Designing a nanobody against the lipoprotein carrier LolA

Target, the outer membrane lipoprotein carrier protein LolA from Gammaproteobacteria: MARRSGWIETGCWLLLWLCVSPVWAGDLAAKLALDQPRQFRYQETRHLALLAKPWRGSGFMIADPDGTLVKLQLLPERLVLIATPEELLYYDPVASERRRLALPSSLPQVQGIVLLQHLLRGDLEAVSREFNLEEQETETGWRLVLTPKRPDSPFRRVILGEDDKGRYLTVEERDGDCSLTRLTPDEAGARLKVRIARLLQQAKGE

Starting binder, a nanobody of 113 residues: QVQLQESGGGLVQAGGSLRLSCAASGNTSFLKNMGWYRQAPGKEREFVAAITSLGERAYADSVKGRFTISRDNAKNTVYLQMNSLKPEDTAVYYCASGNLRYWGQGTQVTVSS

Predicted structure:
Amino acid sequence: MARRSGWIETGCWLLLWLCVSPVWAGDLAAKLALDQPRQFRYQETRHLALLAKPWRGSGFMIADPDGTLVKLQLLPERLVLIATPEELLYYDPVASERRRLALPSSLPQVQGIVLLQHLLRGDLEAVSREFNLEEQETETGWRLVLTPKRPDSPFRRVILGEDDKGRYLTVEERDGDCSLTRLTPDEAGARLKVRIARLLQQAKGE
Amino acid sequence: QVQLQESGGGLVQAGGSLRLSCAASGNTSFLKNMGWYRQAPGKEREFVAAITSLGERAYADSVKGRFTISRDNAKNTVYLQMNSLKPEDTAVYYCASGNLRYWGQGTQVTVSS
């Protein structure tokens, strides 16, 4: 009796497709992972509908393996933003204003800093909860393209990449605003934890 | 639906100061950047100052160093502190949302020489 017509080859094929792991796992996550705190110089250009010409800012960012991110803007004016795993701290010395916000937060204005917090320490699992991730090789480097899973996301597309000029981040917002940030490695090591602690004291008003 | 309401305009002598306020109400969850524009009679509306929800600021060259924009996100309010006022600053000042979709009715600032 021939049993060749009874084989279920299509079922095996379908099971193989259901077991495919996320493509972004492995090499890129390892390249982005932090083994120690790292400081970057940053230069940011923003194209906002509200402005007649591009806005430019610069300063430092410090990313810590524990999930703390510091954004210290020095130009055009000093501004301190610190995202810990539990809260966002904001210090505006020009206005003599401090704010603290619990994390996680659904506020759209906070989502950009939290995304940067995850990206700069290589926590792609956290990013993948809110974004579809696509890794691309380019002629001079690589790109990680983020598209939001939710239709009400404030983001249209975010790209973290590296080219022959170094690391960059582009953010395209759903309302048409966009930005480009260039990141240059500056400093690394455990002494940055002391700098983070001092900036935290400043943001808290201590 | 967002409503913007300016206050704090008036008549002031050259060299004086004024503080404008812009209170936002309604569905303010879309407001991230806020700003001030002004319009003198017979002139085009021009950019004055802007602030992001995280406190990043931009100014027109003509007001830099004299004007300071700030915001209180808990109150959905944006402020414009105007110091060292000049007759050239005379205009109707408008609060605007960052997408330029929502505008206040304007507040008159008059600087006499």

Numbering runs sequentially along each chain and follows no antibody scheme. All structures and changes in binding are computational predictions, unconfirmed by measurement.

The site mixes hydrophobic and charged surfaces. The target loop A49 to L51 meets binder Y37, F47, A50, A58, G98 and L100. In the binder's CDR1, K32 forms salt bridges with target E173, D175 and D177. In CDR2, E56 pairs with target R46 and K71, R57 pairs with target E77 and D92, and S53 rests against target Q109. Each round mutates the current lead, initially this starting design.

Round 1. Bearing S to R at position 29, the binder is predicted to bind with about unchanged strength. In CDR1, serine grazes target P108 and arginine only grazes target S106, so the longer side chain finds no firm partner. The mutation is not kept.

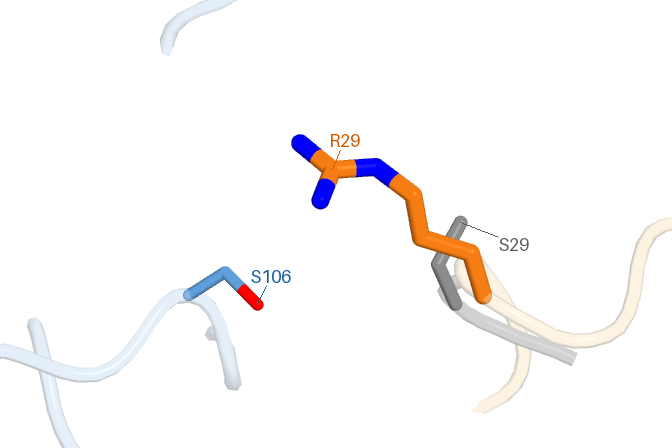
S to R at position 29 beside target S106, with the old side chain gray, the new one orange and the target blue. Dashes in these pictures mark polar contacts in a single prediction; the text counts only contacts that most of the models share.

Round 2. For the variant with G to L at position 35 and G to A at position 98, predicted affinity falls sharply. Both glycines lie by target L50, with binder G98 hydrogen bonding to it backbone to backbone. The variant cannot be placed reliably, so crowding by the added side chains is only a guess. The current lead stands.

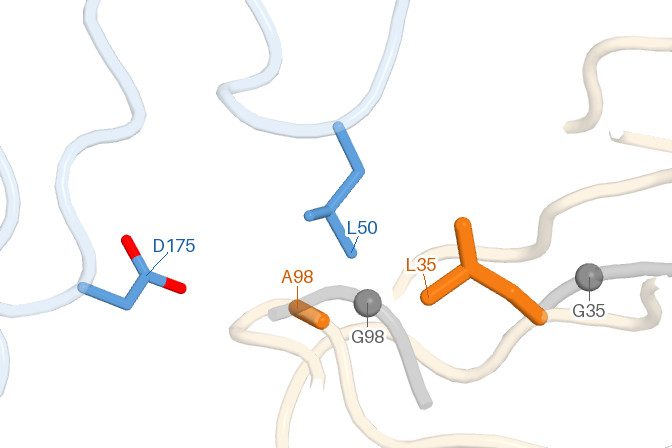
G to L at position 35 and G to A at position 98, with target L50 and D175.

Round 3. If G to V at position 98 and L to F at position 100 are introduced, binding is expected to weaken greatly. In CDR3, phenylalanine keeps leucine's packing against target A49 and L50, but valine makes no lasting contact where glycine bonded to target L50. Binder E56 also loses its salt bridge to target K71. The extra bulk may shift the binder, and both mutations are dropped.

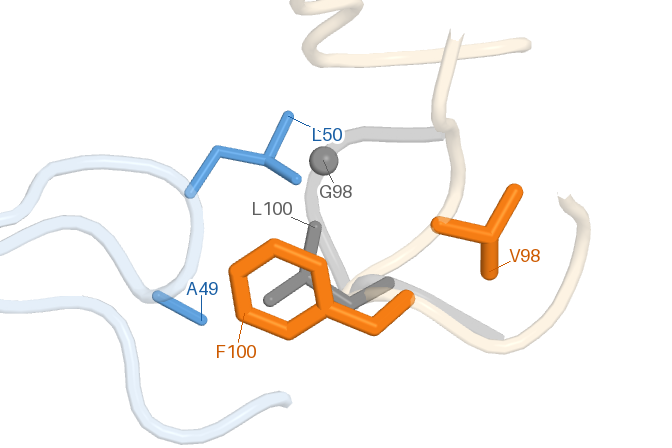
G to V at position 98 and L to F at position 100, with target A49 and L50.

Round 4. After G to V at position 35, S to P at 53, R to E at 57 and S to D at 97, the binder shows a large loss in predicted affinity. No trustworthy bound arrangement emerges. Reversing the charge at 57 would face an acid toward target E77 and D92, one plausible cause among several. The set is discarded.

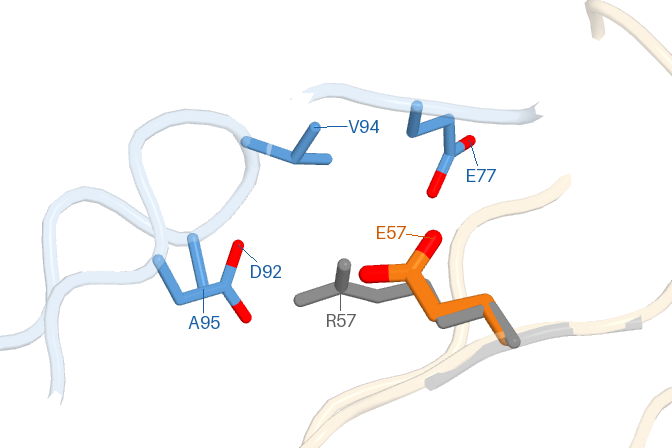
R to E at position 57, laid onto the earlier design's pose, with target E77, D92, V94 and A95.

Round 5. For L to M at position 100, the model expects binding to hold. Methionine covers target L50 but leaves target A49, and binder G98 loses its backbone bond. Binder N99 may compensate by reaching target A49 and D175. Leucine stays.

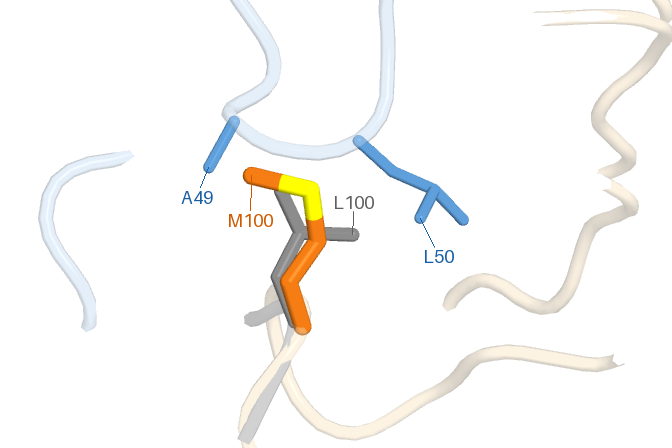
L to M at position 100, with target A49 and L50.

Round 6. Together, M to L at position 34, E to M at 56, R to T at 57 and G to V at 98 are expected to weaken the complex severely. Neutral residues at 56 and 57 cannot form the former salt bridges, and valine adds bulk beside target L50. Without a dependable structure the cause remains open, and nothing is kept.

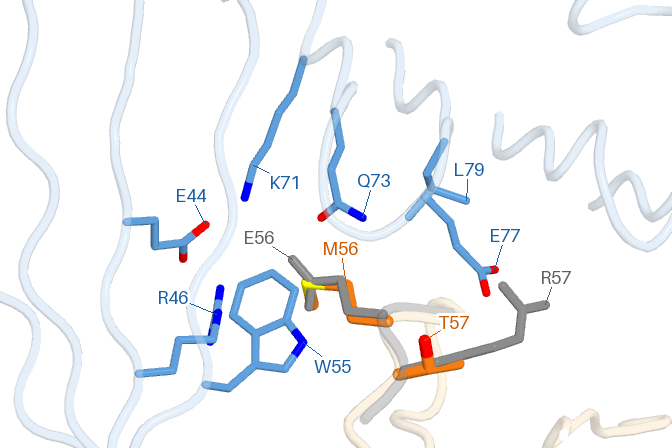
E to M at position 56 and R to T at position 57, with target R46, W55, K71 and E77.

Round 7. Bearing S to R at position 29 and S to F at position 53, the binder is predicted to bind more strongly. Where S53 met only target Q109, the ring also covers hydrophobic target L107 and V110. Binder R29 now packs against target P108 and hydrogen bonds with target S106 and Q109, while binder F30 and L31 join the same patch. Since R29 alone made little difference, F53 probably helps seat CDR1. This becomes the current lead.

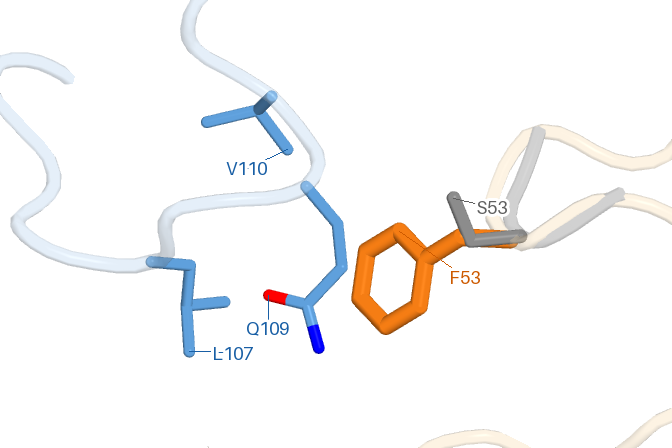
S to F at position 53, with target L107, Q109 and V110.

Round 8. For the variant with R to F at position 29, predicted affinity falls. Phenylalanine keeps the backbone bond to target Q109 and touches target L107, but gives up the bond to target S106 and the packing on P108. Hydrophobic contact apparently does not repay these losses, so R29 stays.

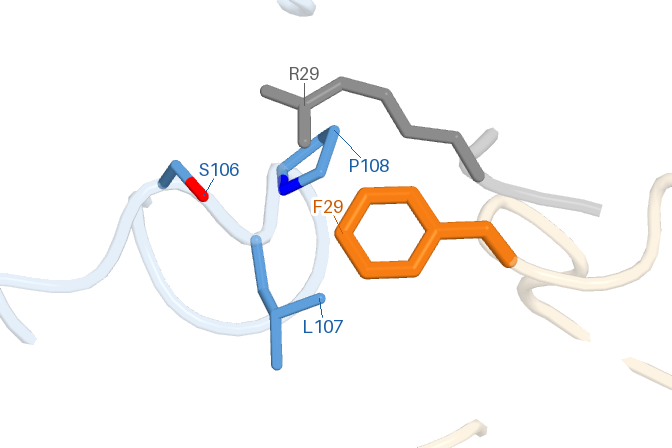
R to F at position 29, with target S106, L107 and P108.

Round 9. If F to Y at position 30 and R to L at position 57 are introduced, binding is expected to weaken. Either ring at 30 rests on target P108. Leucine, however, loses the salt bridges to target E77 and D92 and the backbone bond to target W55, making it the likelier cause. Neither is kept.

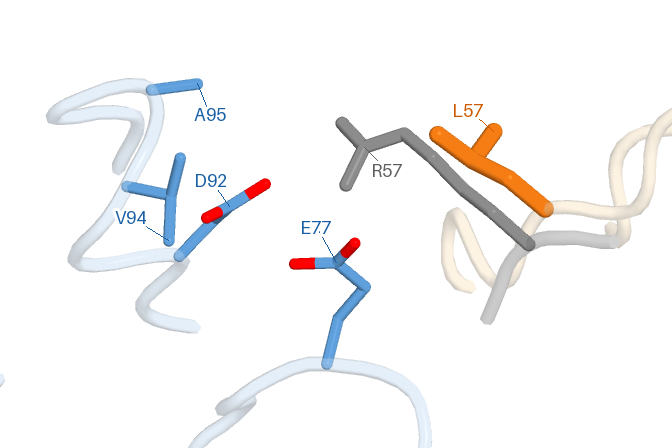
R to L at position 57, with target E77, D92, V94 and A95.

Round 10. After A to R at position 96, predicted affinity is about level with the current lead. Arginine packs against target L50, which alanine only brushed, but binder G98 and L100 lose their contacts with that leucine. The exchange seems to cancel out, and alanine remains.

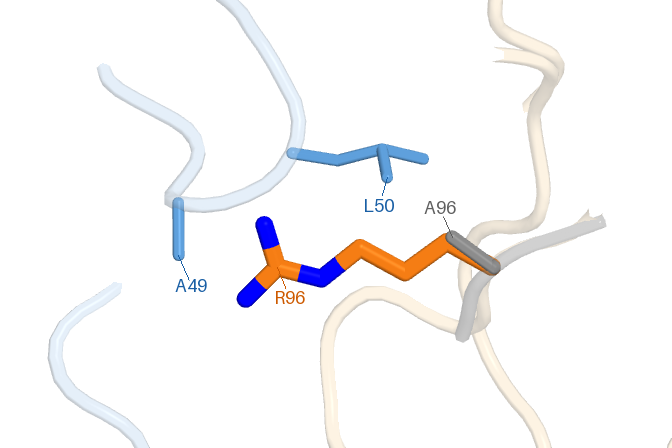
A to R at position 96, with target A49 and L50.

Round 11. For T to I at position 28 with G to L at position 98, the model expects binding to fall. Neither new residue engages the target steadily: T28's light touch on target Q109 and G98's bond to target L50 both disappear. Rounds 5 and 10 tolerate losing that bond, so bulk at 98 is a more plausible problem. The pair is dropped.

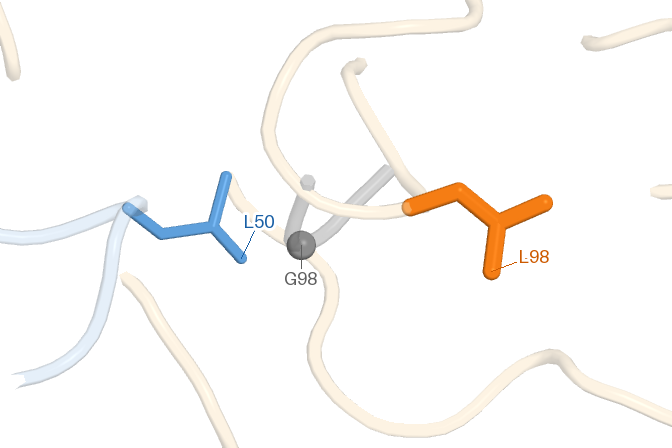
G to L at position 98, with target L50.

Round 12. L to F at position 54 is expected to strengthen the complex. Leucine in this CDR2 position touches target L81 and I113, whereas phenylalanine lies against L81, L88 and Y90 on the target's strands and V110 on its helix. The larger ring probably fills this hydrophobic pocket better. F54 enters the current lead.

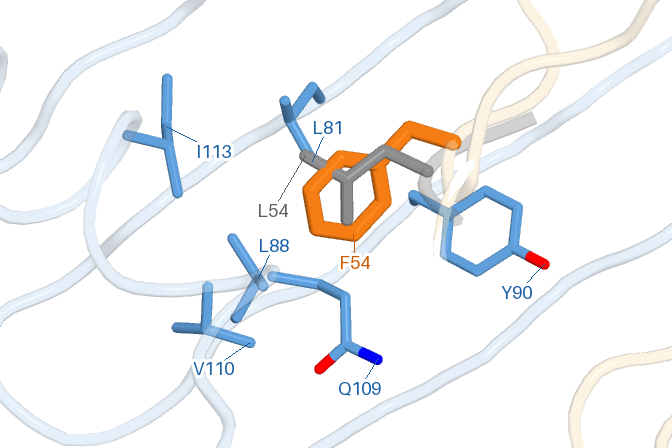
L to F at position 54, with target L81, L88, Y90, V110 and I113.

Round 13. Bearing R to I at position 29, L to F at 31, E to H at 56 and L to V at 100, the binder is predicted to bind less strongly. Positions 29 and 31 lose their backbone bonds to target Q109, and 29 also releases target S106. Histidine hydrogen bonds to target R46 but lacks glutamate's salt bridges, while valine still meets target L50. The losses in either CDR1 or CDR2 could be responsible, and the current lead stands.

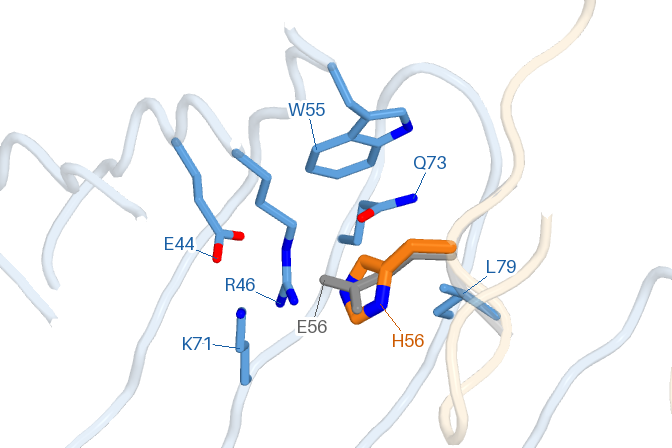
E to H at position 56, with target E44, R46, W55, K71 and L79.

Round 14. For the variant with N to Y at position 33 and F to H at position 53, predicted affinity falls. Tyrosine keeps a hydrogen bond to target D177 and adds contacts with target L48 to L50. Histidine adds a hydrogen bond to target Q109 as binder R29 loses its own. These mostly richer contacts do not explain the decline. Neither mutation is retained.

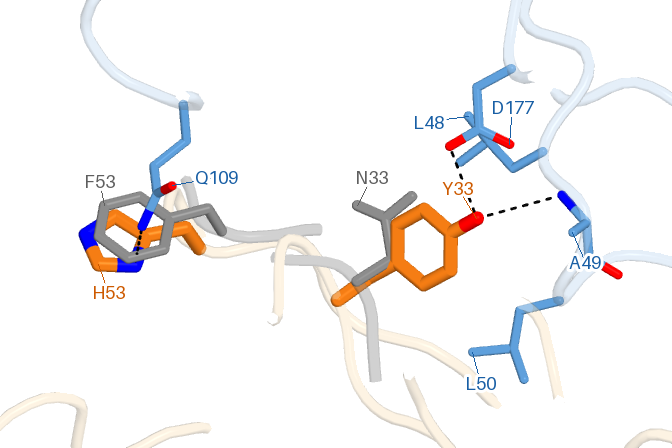
N to Y at position 33 and F to H at position 53, with target L48, A49, L50, Q109 and D177.

Round 15. If L to I at position 31, N to D at 33, G to R at 55 and E to Q at 56 are introduced, binding is expected to improve. Where glycine hardly reached the target, R55 lies along target L79, Y90 and D92, hydrogen bonding to Y90 and pairing with target E97. Binder Q56 trades salt bridges for hydrogen bonds to target E44, R46 and Q73, perhaps relieving repulsion from E44. Binder I31 keeps the backbone bond to target Q109, while D33 replaces a hydrogen bond to target D177 with a close like charge. No single mutation can be credited, and all four enter the current lead.

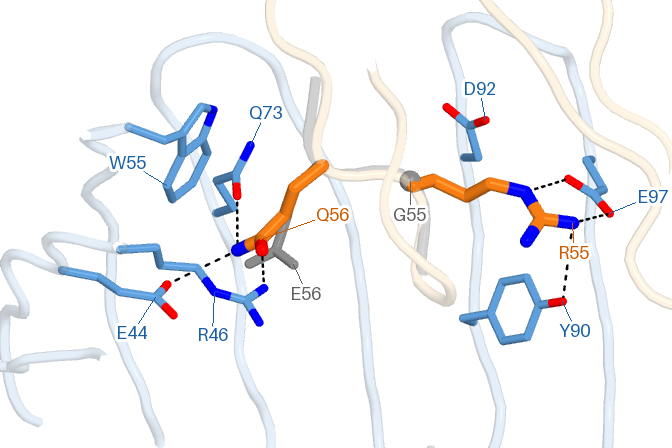
G to R at position 55 and E to Q at position 56, with target E44, R46, Q73, Y90, D92 and E97.

Round 16. After D to L at position 33 and Q to H at position 56, the binder shows a loss in predicted affinity. Leucine removes the like charge near target D177 and packs against target L48 and L50. Histidine still bonds to target R46, but no longer to E44 or Q73. That reduced network may be the cost, though binder N99 also loses a bond to target D175. Both mutations are dropped.

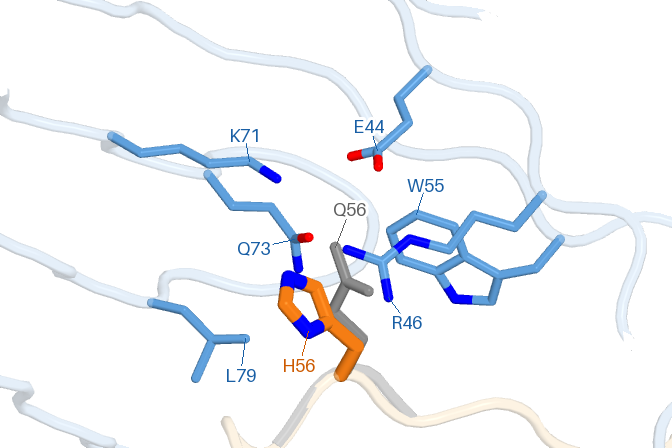
Q to H at position 56, with target E44, R46, W55, Q73 and L79.

Round 17. For R to Q at position 55 with A to V at position 96, the model expects binding to hold. Glutamine preserves the packing on target L79, Y90 and D92 without arginine's polar links. Valine sits more firmly against target L50, and binder N73 bonds to target Y90. The salt bridge to target E97 thus seems dispensable or offset. The current lead is unchanged.

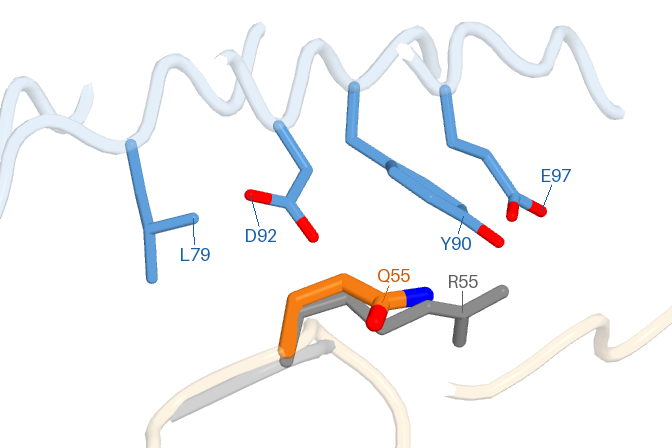
R to Q at position 55, with target L79, Y90, D92 and E97.

Round 18. R to N at position 57 is expected to weaken the complex. Asparagine keeps the backbone bond to target W55 and hydrogen bonds to target E77, but loses the salt bridges to target E77 and D92 and the packing on V94. This single mutation suggests that the acidic patch favors arginine's charge and reach. R57 stays.

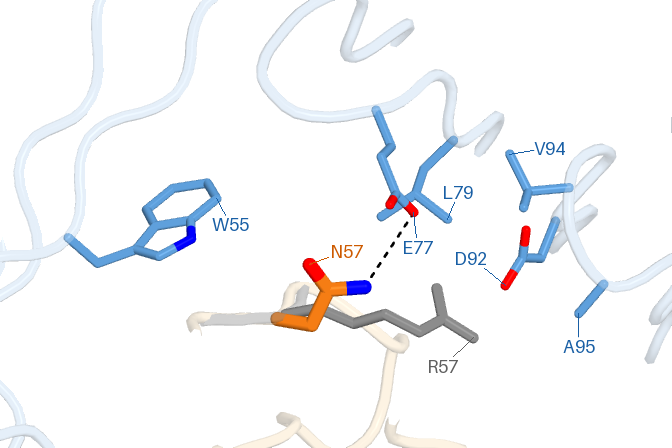
R to N at position 57, with target W55, E77, D92 and V94.

The best design is the lead from round 15, predicted to bind far more strongly than the start. It carries the new residues R29, I31, D33, F53, F54, R55 and Q56.

Final sequence: QVQLQESGGGLVQAGGSLRLSCAASGNTRFIKDMGWYRQAPGKEREFVAAITFFRQRAYADSVKGRFTISRDNAKNTVYLQMNSLKPEDTAVYYCASGNLRYWGQGTQVTVSS

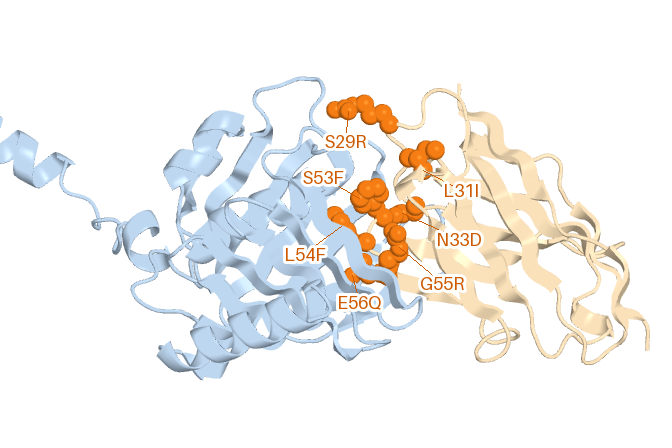
The whole final complex, with the target pale blue, the binder pale orange and side chains that differ from the start as orange spheres.

Against LolA, the predictions favor a CDR2 that pairs aromatic packing with well-matched polar groups. Phenylalanine suits position 53, beside target Q109, and position 54, in the pocket around target L81, L88 and Y90. Position 55 accepts a long polar side chain, arginine or glutamine. Glutamine at 56 fits the mixed charges of target E44 and R46, and arginine at 57 complements target E77 and D92. In CDR1, arginine at 29 is favored alongside F53, while K32, never varied, pairs with the target's acidic cluster. Leucine or methionine at 100 covers target L50.

The predictions disfavor replacing R57 or putting a hydrophobic residue in place of R29. Histidine at 53 or 56, bulky residues at 33, and any side chain tried in place of G35 or G98 also accompany weaker predicted binding. These last changes occur only alongside other mutations, so the case for avoiding each is less certain.